# A nanobody on a VapC toxin: reading the interface residue by residue

## The starting design and how it sits

The target is a VapC family toxin from a Thermoproteota archaeon, the toxin half of a type II toxin-antitoxin pair; the sequence shown may be one domain of it.

Target sequence: MAGAEVLDTNLLIEGRRGLTTIFNVIEYPPALKGSRILFPRKEDLMRALSISVRLRAVGKPVPAVDMVIAAMRLNRDIGLVTKNRHFLAIKEVEPDLRLELVEEG

The binder is a nanobody, numbered straight along its chain.

Starting design: QVQLQESGGGLVQAGGSLRLSCAASAAIFRIYTMGWYRQAPGKERAAAAAAGPNGYTNAADSVKGRFTISRDNAKNTVYLQMNSLKPEDTAVYYCAALSPYYPEYDYWGQGTQVTVSS

In silico complex, binder last:
């Protein structure tokens, strides 16, 4: 299985650089230097909407930005390394989300 | 008209096993996430397990290690193998086909009752 992994904001704060999203850089602007930045497309937003409907139906809503980030990974078949446990709920309705959850530090 | 054909529910003693099946059309199976949801009396519907079109799966924490979802793409059928059943697994189990972009095109089965006696 080949796939780039996209860095979440916590990993950027720890000094890691690589592929991330514009939302993570907005949360932590110093990461603008040295990062490759993904921007959302219309299909990412539509998939995030579908994720939101499904999570609300099972009583597990999560922040909108997390759903958009997940959708961006799903639509590009890119893995996600994160400390953010909201993605566990997303994976319940989007099992193709390749997720590596790291411990909170 | 889309049809999800569920089977395999019933009454079983605690510690026992059941296998649920859900057949769908080929068009649905190629692009939809197939899943099993359950609803116990007086509770909200909850995800039990799901299998994406790319072959990855997930199971809820409460059933991990006991429930296994699998897809047979040749038969357009998803299975839920339920082992080590507990009375708290008693619920109506629904097969679902979840559209990637348009939630109004999601499809739900009629549900099958699973009852686990102590």
């Amino acid at each position: 299985m080949a796939g780039a992994e996209v860095l979440d904001t916590n990993l950027l704060i720890e000094g890691r650089r690589g592929l991330t999203t514009i939302f993570n850089v907005i949360e932590y602007p110093p990461a603008l230097k040295g990062s490759r930045i993904l921007f959302p497309r219309k299909e990412d937003l539509m998939r995030a909407l579908s994720i939101s409907v499904r999570l609300r139906a099972v009583g597990k809503p999560v922040p909108a930005v997390d759903m958009v980030i997940a959708a961006m990974r799903l639509n590009r078949d890119i893995g996600l390394v994160t400390k953010n446990r909201h993605f566990l709920a997303i994976k319940e309705v989007e099992p193709d989300l390749r997720l590596e959850l790291v411990e909170e530090g | 008209q889309v049809q999800l054909q569920e089977s395999g529910g019933g009454l079983v003693q605690a510690g026992g096993s059941l296998r649920l099946s859900c057949a769908a059309s080929a068009a649905i199976f190629r692009i939809y996430t197939m899943g099993w949801y359950r609803q116990a009396p007086g509770k909200e519907r909850a995800a039990a397990a799901a299998a994406g079109p790319n072959g990855y799966t997930n199971a809820a924490d409460s059933v991990k290690g006991r429930f296994t979802i699998s897809r047979d793409n040749a038969k357009n059928t998803v299975y839920l193998q339920m082992n080590s059943l507990k009375p708290e697994d008693t619920a109506v189990y629904y097969c679902a086909a979840l559209s990637p972009y348009y939630p109004e095109y999601d499809y739900w089965g009629q549900g099958t009752q699973v009852t686990v006696s102590s």

Every structure and ranking here is a computed estimate, and only experiments could confirm the binding effects.

In the starting model, CDR3 does most of the work. The binder's Tyr101 packs on the target's Glu43, Met46 and Arg47 and hydrogen-bonds to Asn75. Its neighbor Tyr102 packs on Met46, Pro103 packs on Ser50 and Val53, and Leu98 packs on Arg54. The binder's Asp106 forms a salt bridge with that same Arg54.

CDR2 covers a second patch, the target's loop around Pro95, Asp96 and Arg98. There the binder's Asn54 and Tyr56 both pack on Asp96 and hydrogen-bond to it through their backbones, while Ala50 packs on Pro95 and Asn58 on Lys91. Thr33 in CDR1 also packs on Pro95, and the framework residue Tyr37 packs on Val58.

## CDR3 beside the target's Arg54

The first mutant carries Ser99His, and it ranks higher than the starting design, so it becomes the current lead. Residue 99 holds the target's Arg54 through a backbone hydrogen bond, which is the same before and after. Nearby, the binder's Pro100 gains a backbone bond to Ser50, while Tyr101 and Tyr102 lose theirs. These contacts show a rearrangement, not a clear reason for the gain.

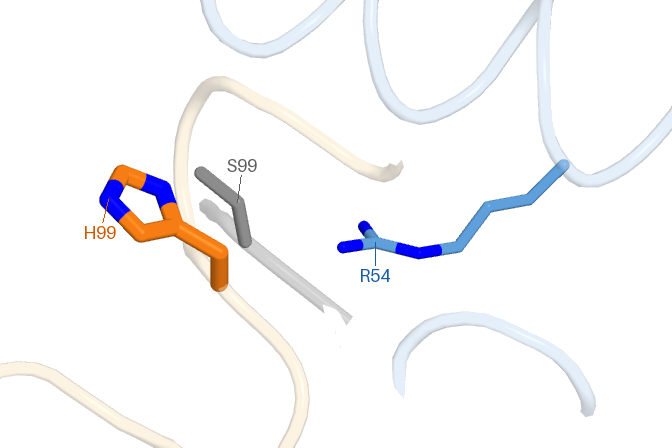
Ser99His beside the target's Arg54, with the old side chain in gray, the new one in orange and the target in blue. Each close-up shows one of several predicted models, with close polar atoms joined by dashes; the discussion ignores those that don't recur across predictions.

The next mutation is His99Glu. Its predicted effect is strongly negative, and His99 stays. The model no longer places the binder with confidence, so even the backbone bond to Arg54 cannot be relied on. An acid near an arginine might be expected to help, and the contacts don't explain why it fails.

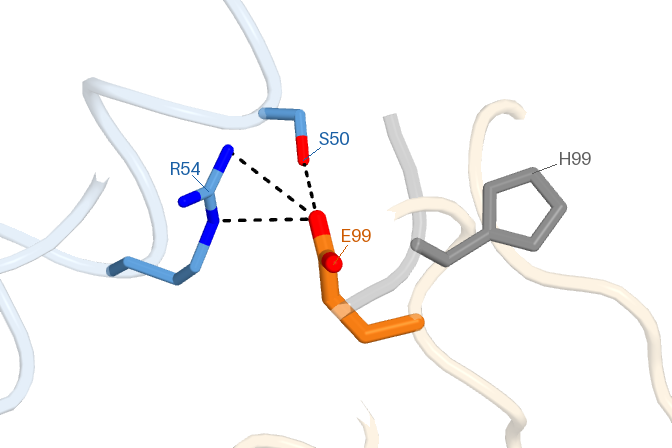
His99Glu, shown with the target's Ser50 and Arg54.

## CDR2 along the target's Asp96 loop

With Tyr56Trp, the mutant ranks much lower than the current lead, which is kept. The binder's Tyr56 packs on the target's Asp96 and Arg98; with tryptophan, no trustworthy placement emerges. The new side chain is bulkier and lacks tyrosine's hydroxyl, and either change could be responsible.

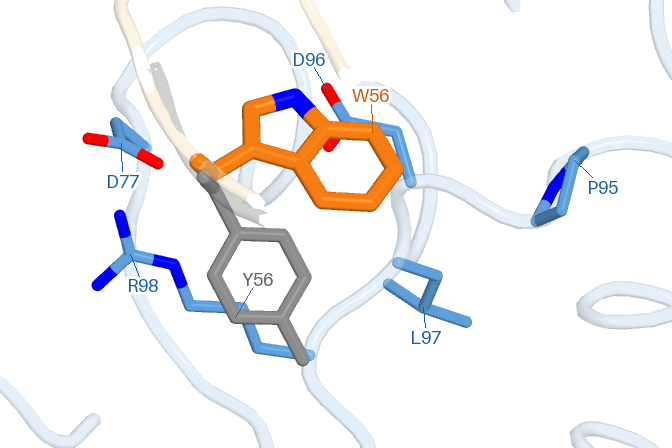
Tyr56Trp laid onto the earlier design's pose, near the target's Asp96 and Arg98.

Gly52Arg comes next, and predicted affinity falls sharply; the glycine remains. Gly52 only grazes the target's Asp96. Arginine's positive charge could in principle suit the acids here, but the predicted complex loses its definition. The likely problem is size, since a long side chain now has to fit where there was none.

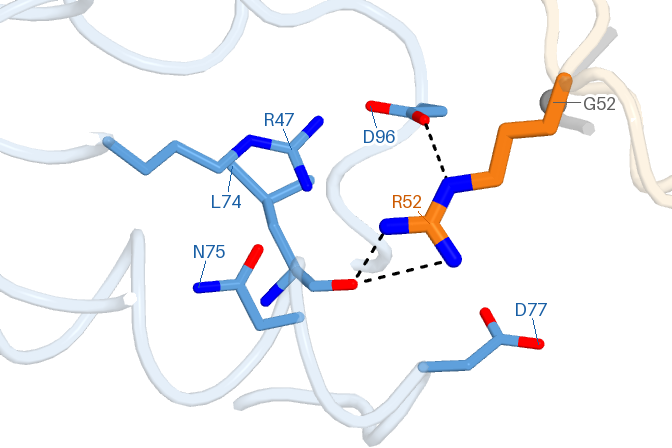
Gly52Arg, shown with the target's Asp77 and Asp96 among its neighbors.

## Along the CDR3 loop

The mutant His99Asn performs about the same as the current lead, so His99 is retained. The backbone hydrogen bond to the target's Arg54 survives. Asparagine, like histidine, is polar and carries no negative charge, which may be why the swap is tolerated.

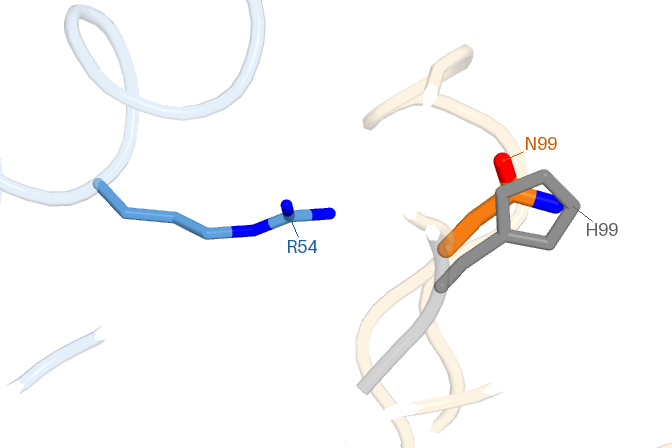
His99Asn beside the target's Arg54.

Tyr102Lys ranks much lower and is dropped. In the current lead, the binder's Tyr102 packs on the target's Met46, a greasy side chain that suits an aromatic partner. Lysine replaces the ring with a flexible charged chain, probably a poor match for Met46, and the model finds no dependable pose.

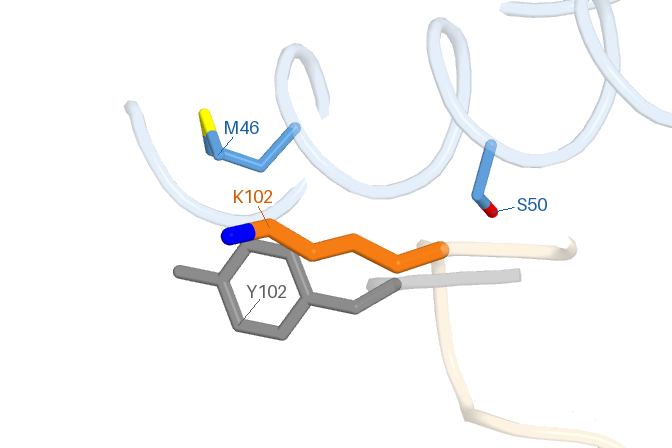
Tyr102Lys laid onto the earlier design's pose, near the target's Met46 and Ser50.

For Leu98Arg, the predicted effect is again strongly negative, and the leucine stays. Leu98 packs on the target's Pro95 in this model of the current lead, and on Arg54 in the starting one. An arginine here would bring positive charge close to Arg54, so repulsion is a plausible reason that the binding mode is lost.

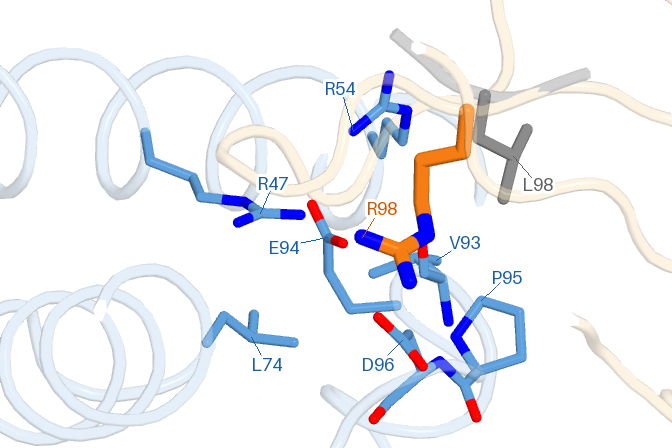
Leu98Arg laid onto the earlier design's pose, near the target's Arg54 and Pro95.

Pro103Gln also lowers predicted affinity by a wide margin, leaving the current lead unchanged. The binder's Pro103 packs on the target's Ser50, Val53 and Arg54. Glutamine is longer, polar and more flexible, and probably gives up some of that compact nonpolar packing; the prediction no longer commits to one arrangement.

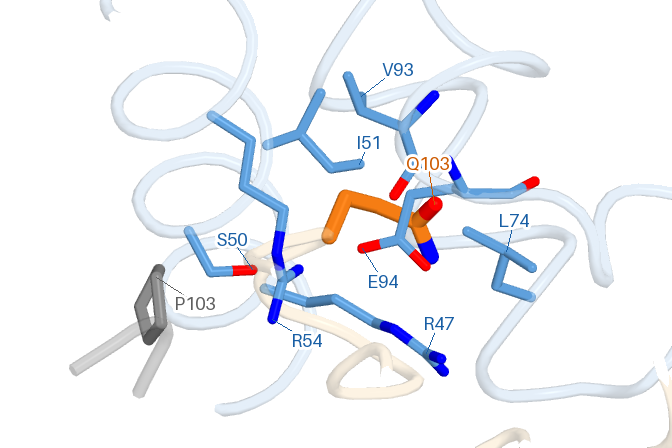
Pro103Gln laid onto the earlier design's pose, near the target's Ser50 and Arg54.

## CDR2 residue 56 and CDR3 residue 106

Tyr56Phe ranks much lower than the current lead, so Tyr56 remains. This mutation keeps the ring and removes only the hydroxyl, yet confidence in the pose disappears. The hydroxyl therefore seems to matter, although no listed contact with the target's Asp96 or Arg98 depends on it.

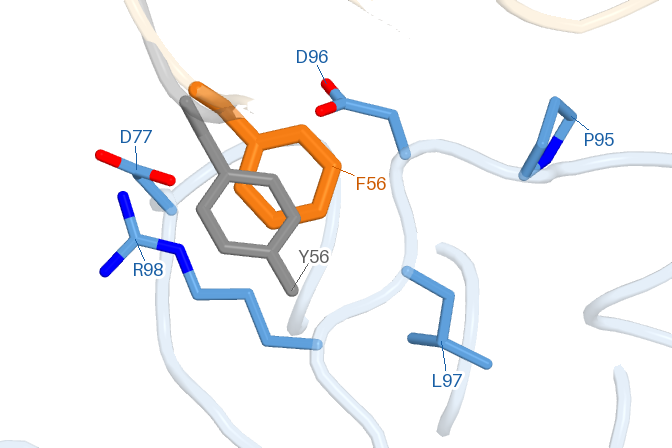
Tyr56Phe laid onto the earlier design's pose, near the target's Asp96 and Arg98.

Turning to residue 106, the mutant Asp106Lys suffers a large drop in predicted affinity and is set aside. The binder's Asp106 makes a salt bridge with the target's Arg54. Lysine reverses the charge, so attraction probably becomes repulsion, and no reliable complex is modelled.

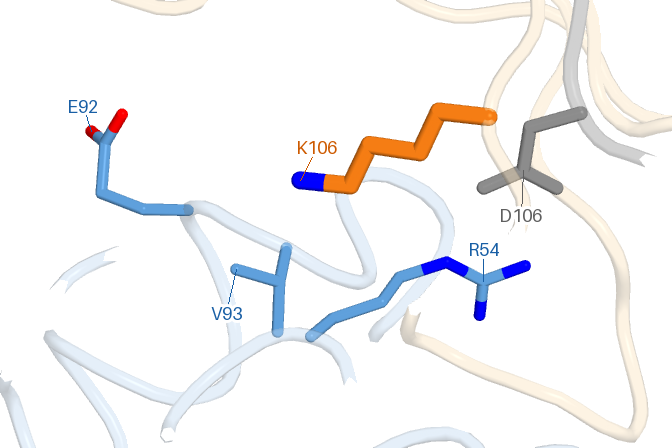
Asp106Lys laid onto the earlier design's pose, near the target's Arg54 and Glu92.

## Position 54 and its neighbors

The mutation Asn54Lys has a positive predicted effect, and this mutant becomes the current lead, now carrying His99 and Lys54. Before, the binder's Asn54 hydrogen-bonds to the target's Asp77. Lys54 instead forms a salt bridge with Asp77, packs on Asp77 and Asp96, and bonds to the backbone of Leu74, while its own backbone bonds to Asp96. A positive side chain plausibly suits this acidic patch.

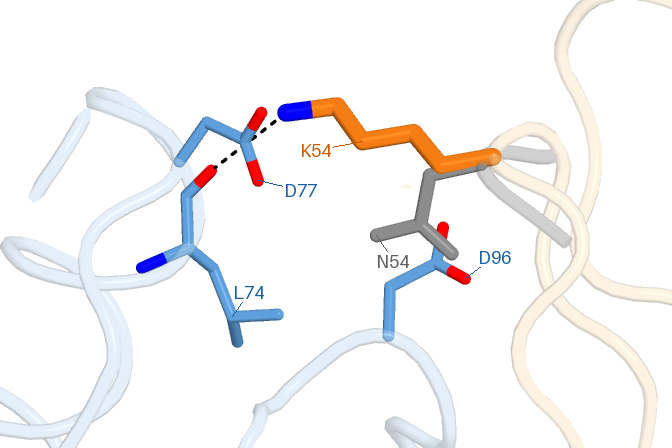
Asn54Lys with the old binder laid onto the new pose, near the target's Leu74, Asp77 and Asp96.

Leu98Lys, tried on this new lead, ranks much lower, and Leu98 is kept. The leucine packs on the target's Arg54. Lysine, like arginine at this position, adds positive charge beside an arginine, and here too the model yields no convincing pose.

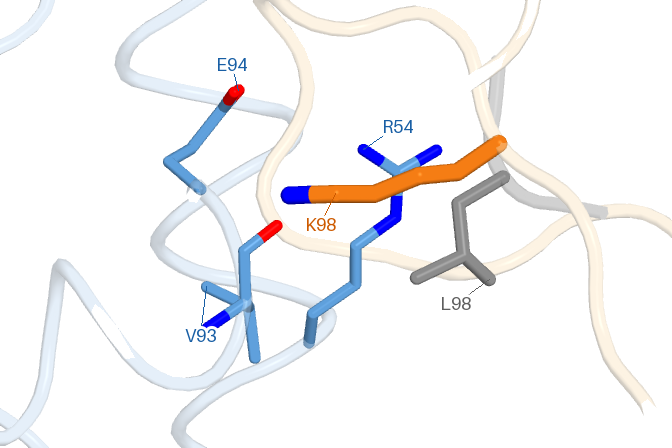
Leu98Lys laid onto the earlier design's pose, near the target's Arg54 and Glu94.

With Tyr56Val, predicted affinity decreases, though less drastically than with tryptophan or phenylalanine, and the tyrosine stays. Val56 keeps the backbone bond to the target's Asp96 and packs on Pro95 and Asp96, but gives up Arg98. The binder's Lys54 also loses its bond to the backbone of Leu74. The smaller side chain probably covers less of the loop. Why phenylalanine fares worse than valine is not clear from the contacts.

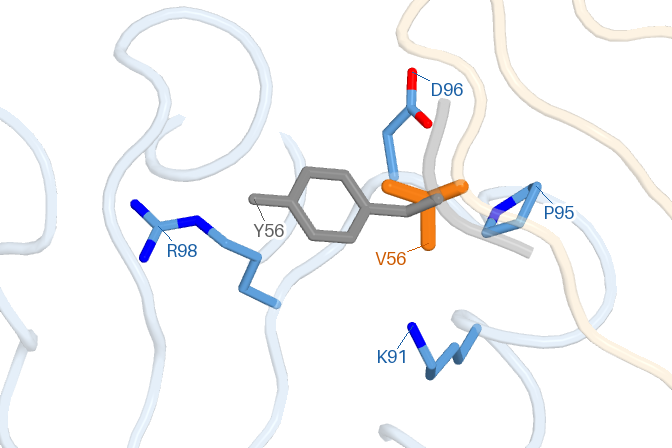
Tyr56Val, shown with the target's Pro95, Asp96 and Arg98.

## Around Arg54 again

Asp106Asn ranks much higher, and the current lead now carries His99, Lys54 and Asn106. The salt bridge with the target's Arg54 is gone, and Asn106 merely brushes Val53. Elsewhere, the binder's Arg45 bonds to the backbone of Ala57, Leu98 gains a backbone bond to Arg54, and His99 gains one to Ser50. The negative charge is evidently not required; a neutral side chain may let the surrounding contacts settle better.

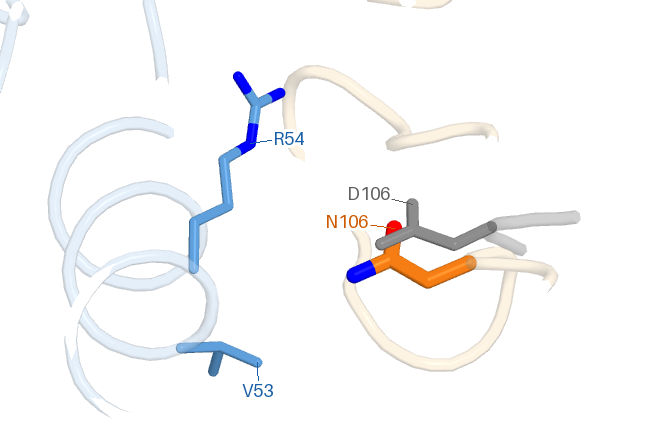
Asp106Asn, shown with the target's Val53 and Arg54.

His99Tyr has a negative predicted effect, so His99 remains. The backbone bonds to the target's Ser50 and Arg54 both persist, but the binder's Pro103 no longer packs on Ser50. Tyrosine's extra bulk may disturb that neighbor.

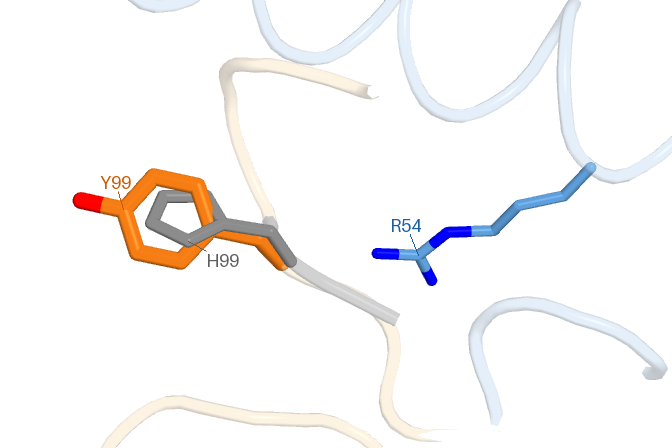
His99Tyr beside the target's Arg54.

## The small residues of CDR2, and position 54 once more

Ala51Pro sharply reduces predicted affinity and is not carried forward. Ala51 scarcely meets the target's Pro95, so little direct contact is at stake. Proline stiffens the backbone, which may prevent CDR2 from keeping its shape, and the predicted placement becomes unreliable.

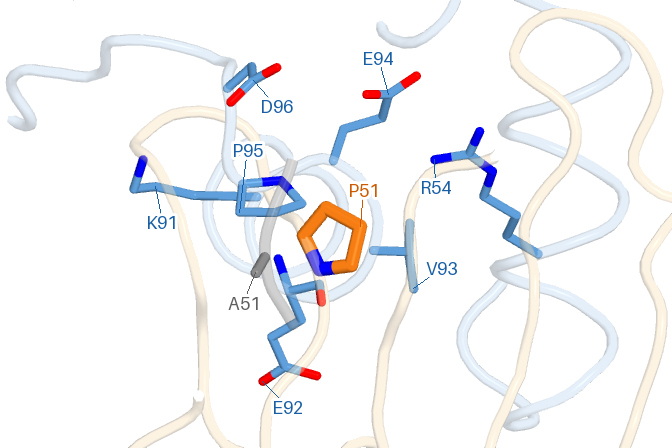
Ala51Pro laid onto the earlier design's pose, near the target's Pro95 and Asp96.

The mutant Lys54Asn ranks level with the current lead, which keeps its lysine. Asn54 loses the salt bridge with the target's Asp77 but retains the packing and backbone bond at Asp96. In this context, the salt bridge seems to add little.

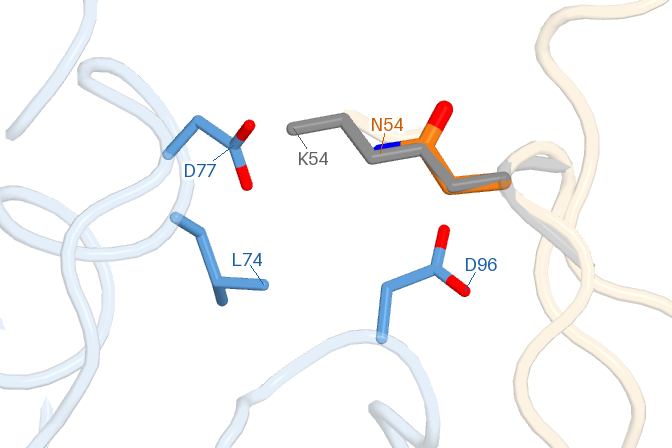
Lys54Asn, shown with the target's Leu74, Asp77 and Asp96.

Gly52Asp ranks much lower, and Gly52 stays. The glycine lightly touches the target's Pro95 and Asp96. Aspartate would place a negative charge near Asp96, but arginine also fails here, so the simplest shared explanation is that this spot has little room for a side chain. Again the model offers no secure pose.

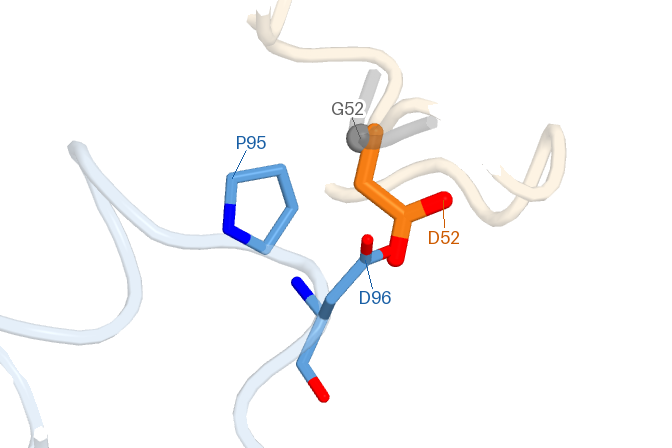
Gly52Asp laid onto the earlier design's pose, near the target's Pro95 and Asp96.

## CDR3 residue 98

Leu98Val lowers the ranking, and the leucine is retained. Val98 still packs on the target's Arg54 but loses its backbone bond there. The binder's His99 also loses its bond to Arg54, and Arg45 its bond to the backbone of Ala57. Valine is nonpolar but shorter, so a modest loss of reach may be enough to loosen this region.

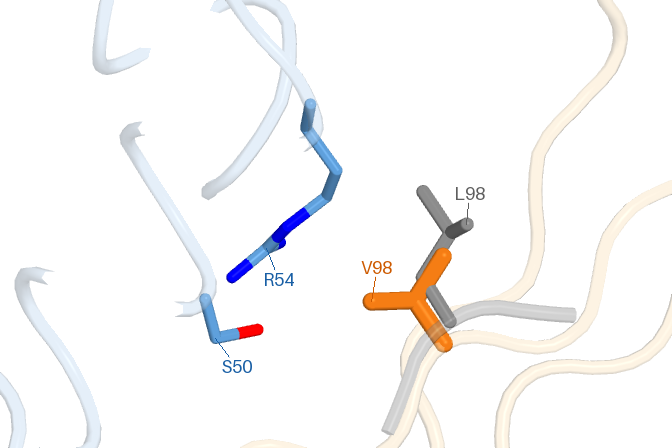
Leu98Val, shown with the target's Ser50 and Arg54.

The best design overall is therefore the starting nanobody with Ser99His, Asn54Lys and Asp106Asn, which ranks much higher than the start and has a confidently predicted interface.

Final design: QVQLQESGGGLVQAGGSLRLSCAASAAIFRIYTMGWYRQAPGKERAAAAAAGPKGYTNAADSVKGRFTISRDNAKNTVYLQMNSLKPEDTAVYYCAALHPYYPEYNYWGQGTQVTVSS

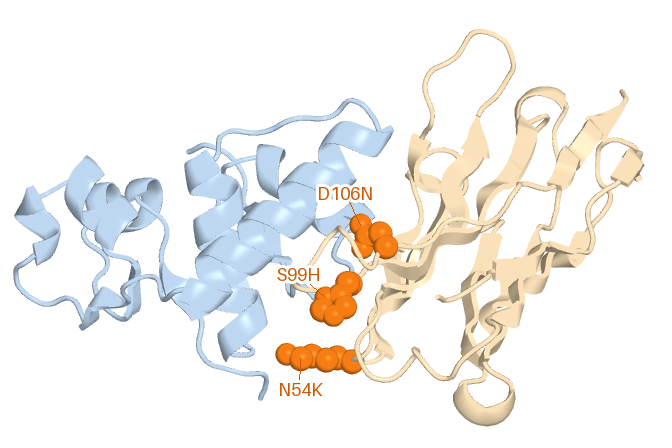
The whole final complex, with the target in pale blue, the binder in pale orange and the side chains that differ from the start as orange spheres.

## What this target wants from a binder

The predictions favor a CDR3 that is nonpolar where it packs and free of added charge near the target's Arg54. Position 98 wants leucine: valine is weaker, and lysine and arginine fail badly. Tyr102 and Pro103 each look important, though only one replacement was tried at either. Tyr101 makes broad contacts on the target's helices but was never varied.

Position 99 favors histidine or asparagine over tyrosine, and glutamate is best avoided. At 106, asparagine is preferred to aspartate, while lysine is strongly disfavored; a salt bridge with Arg54 is not needed.

In CDR2, Tyr56 is the side chain to keep, as all three replacements rank lower. Positions 51 and 52 favor their original alanine and glycine, with proline to be avoided at 51 and charged side chains at 52. Lysine at 54 suits the acidic patch of Asp77 and Asp96, but its advantage is uncertain: it helps before Asp106Asn is present, and asparagine does about as well afterward.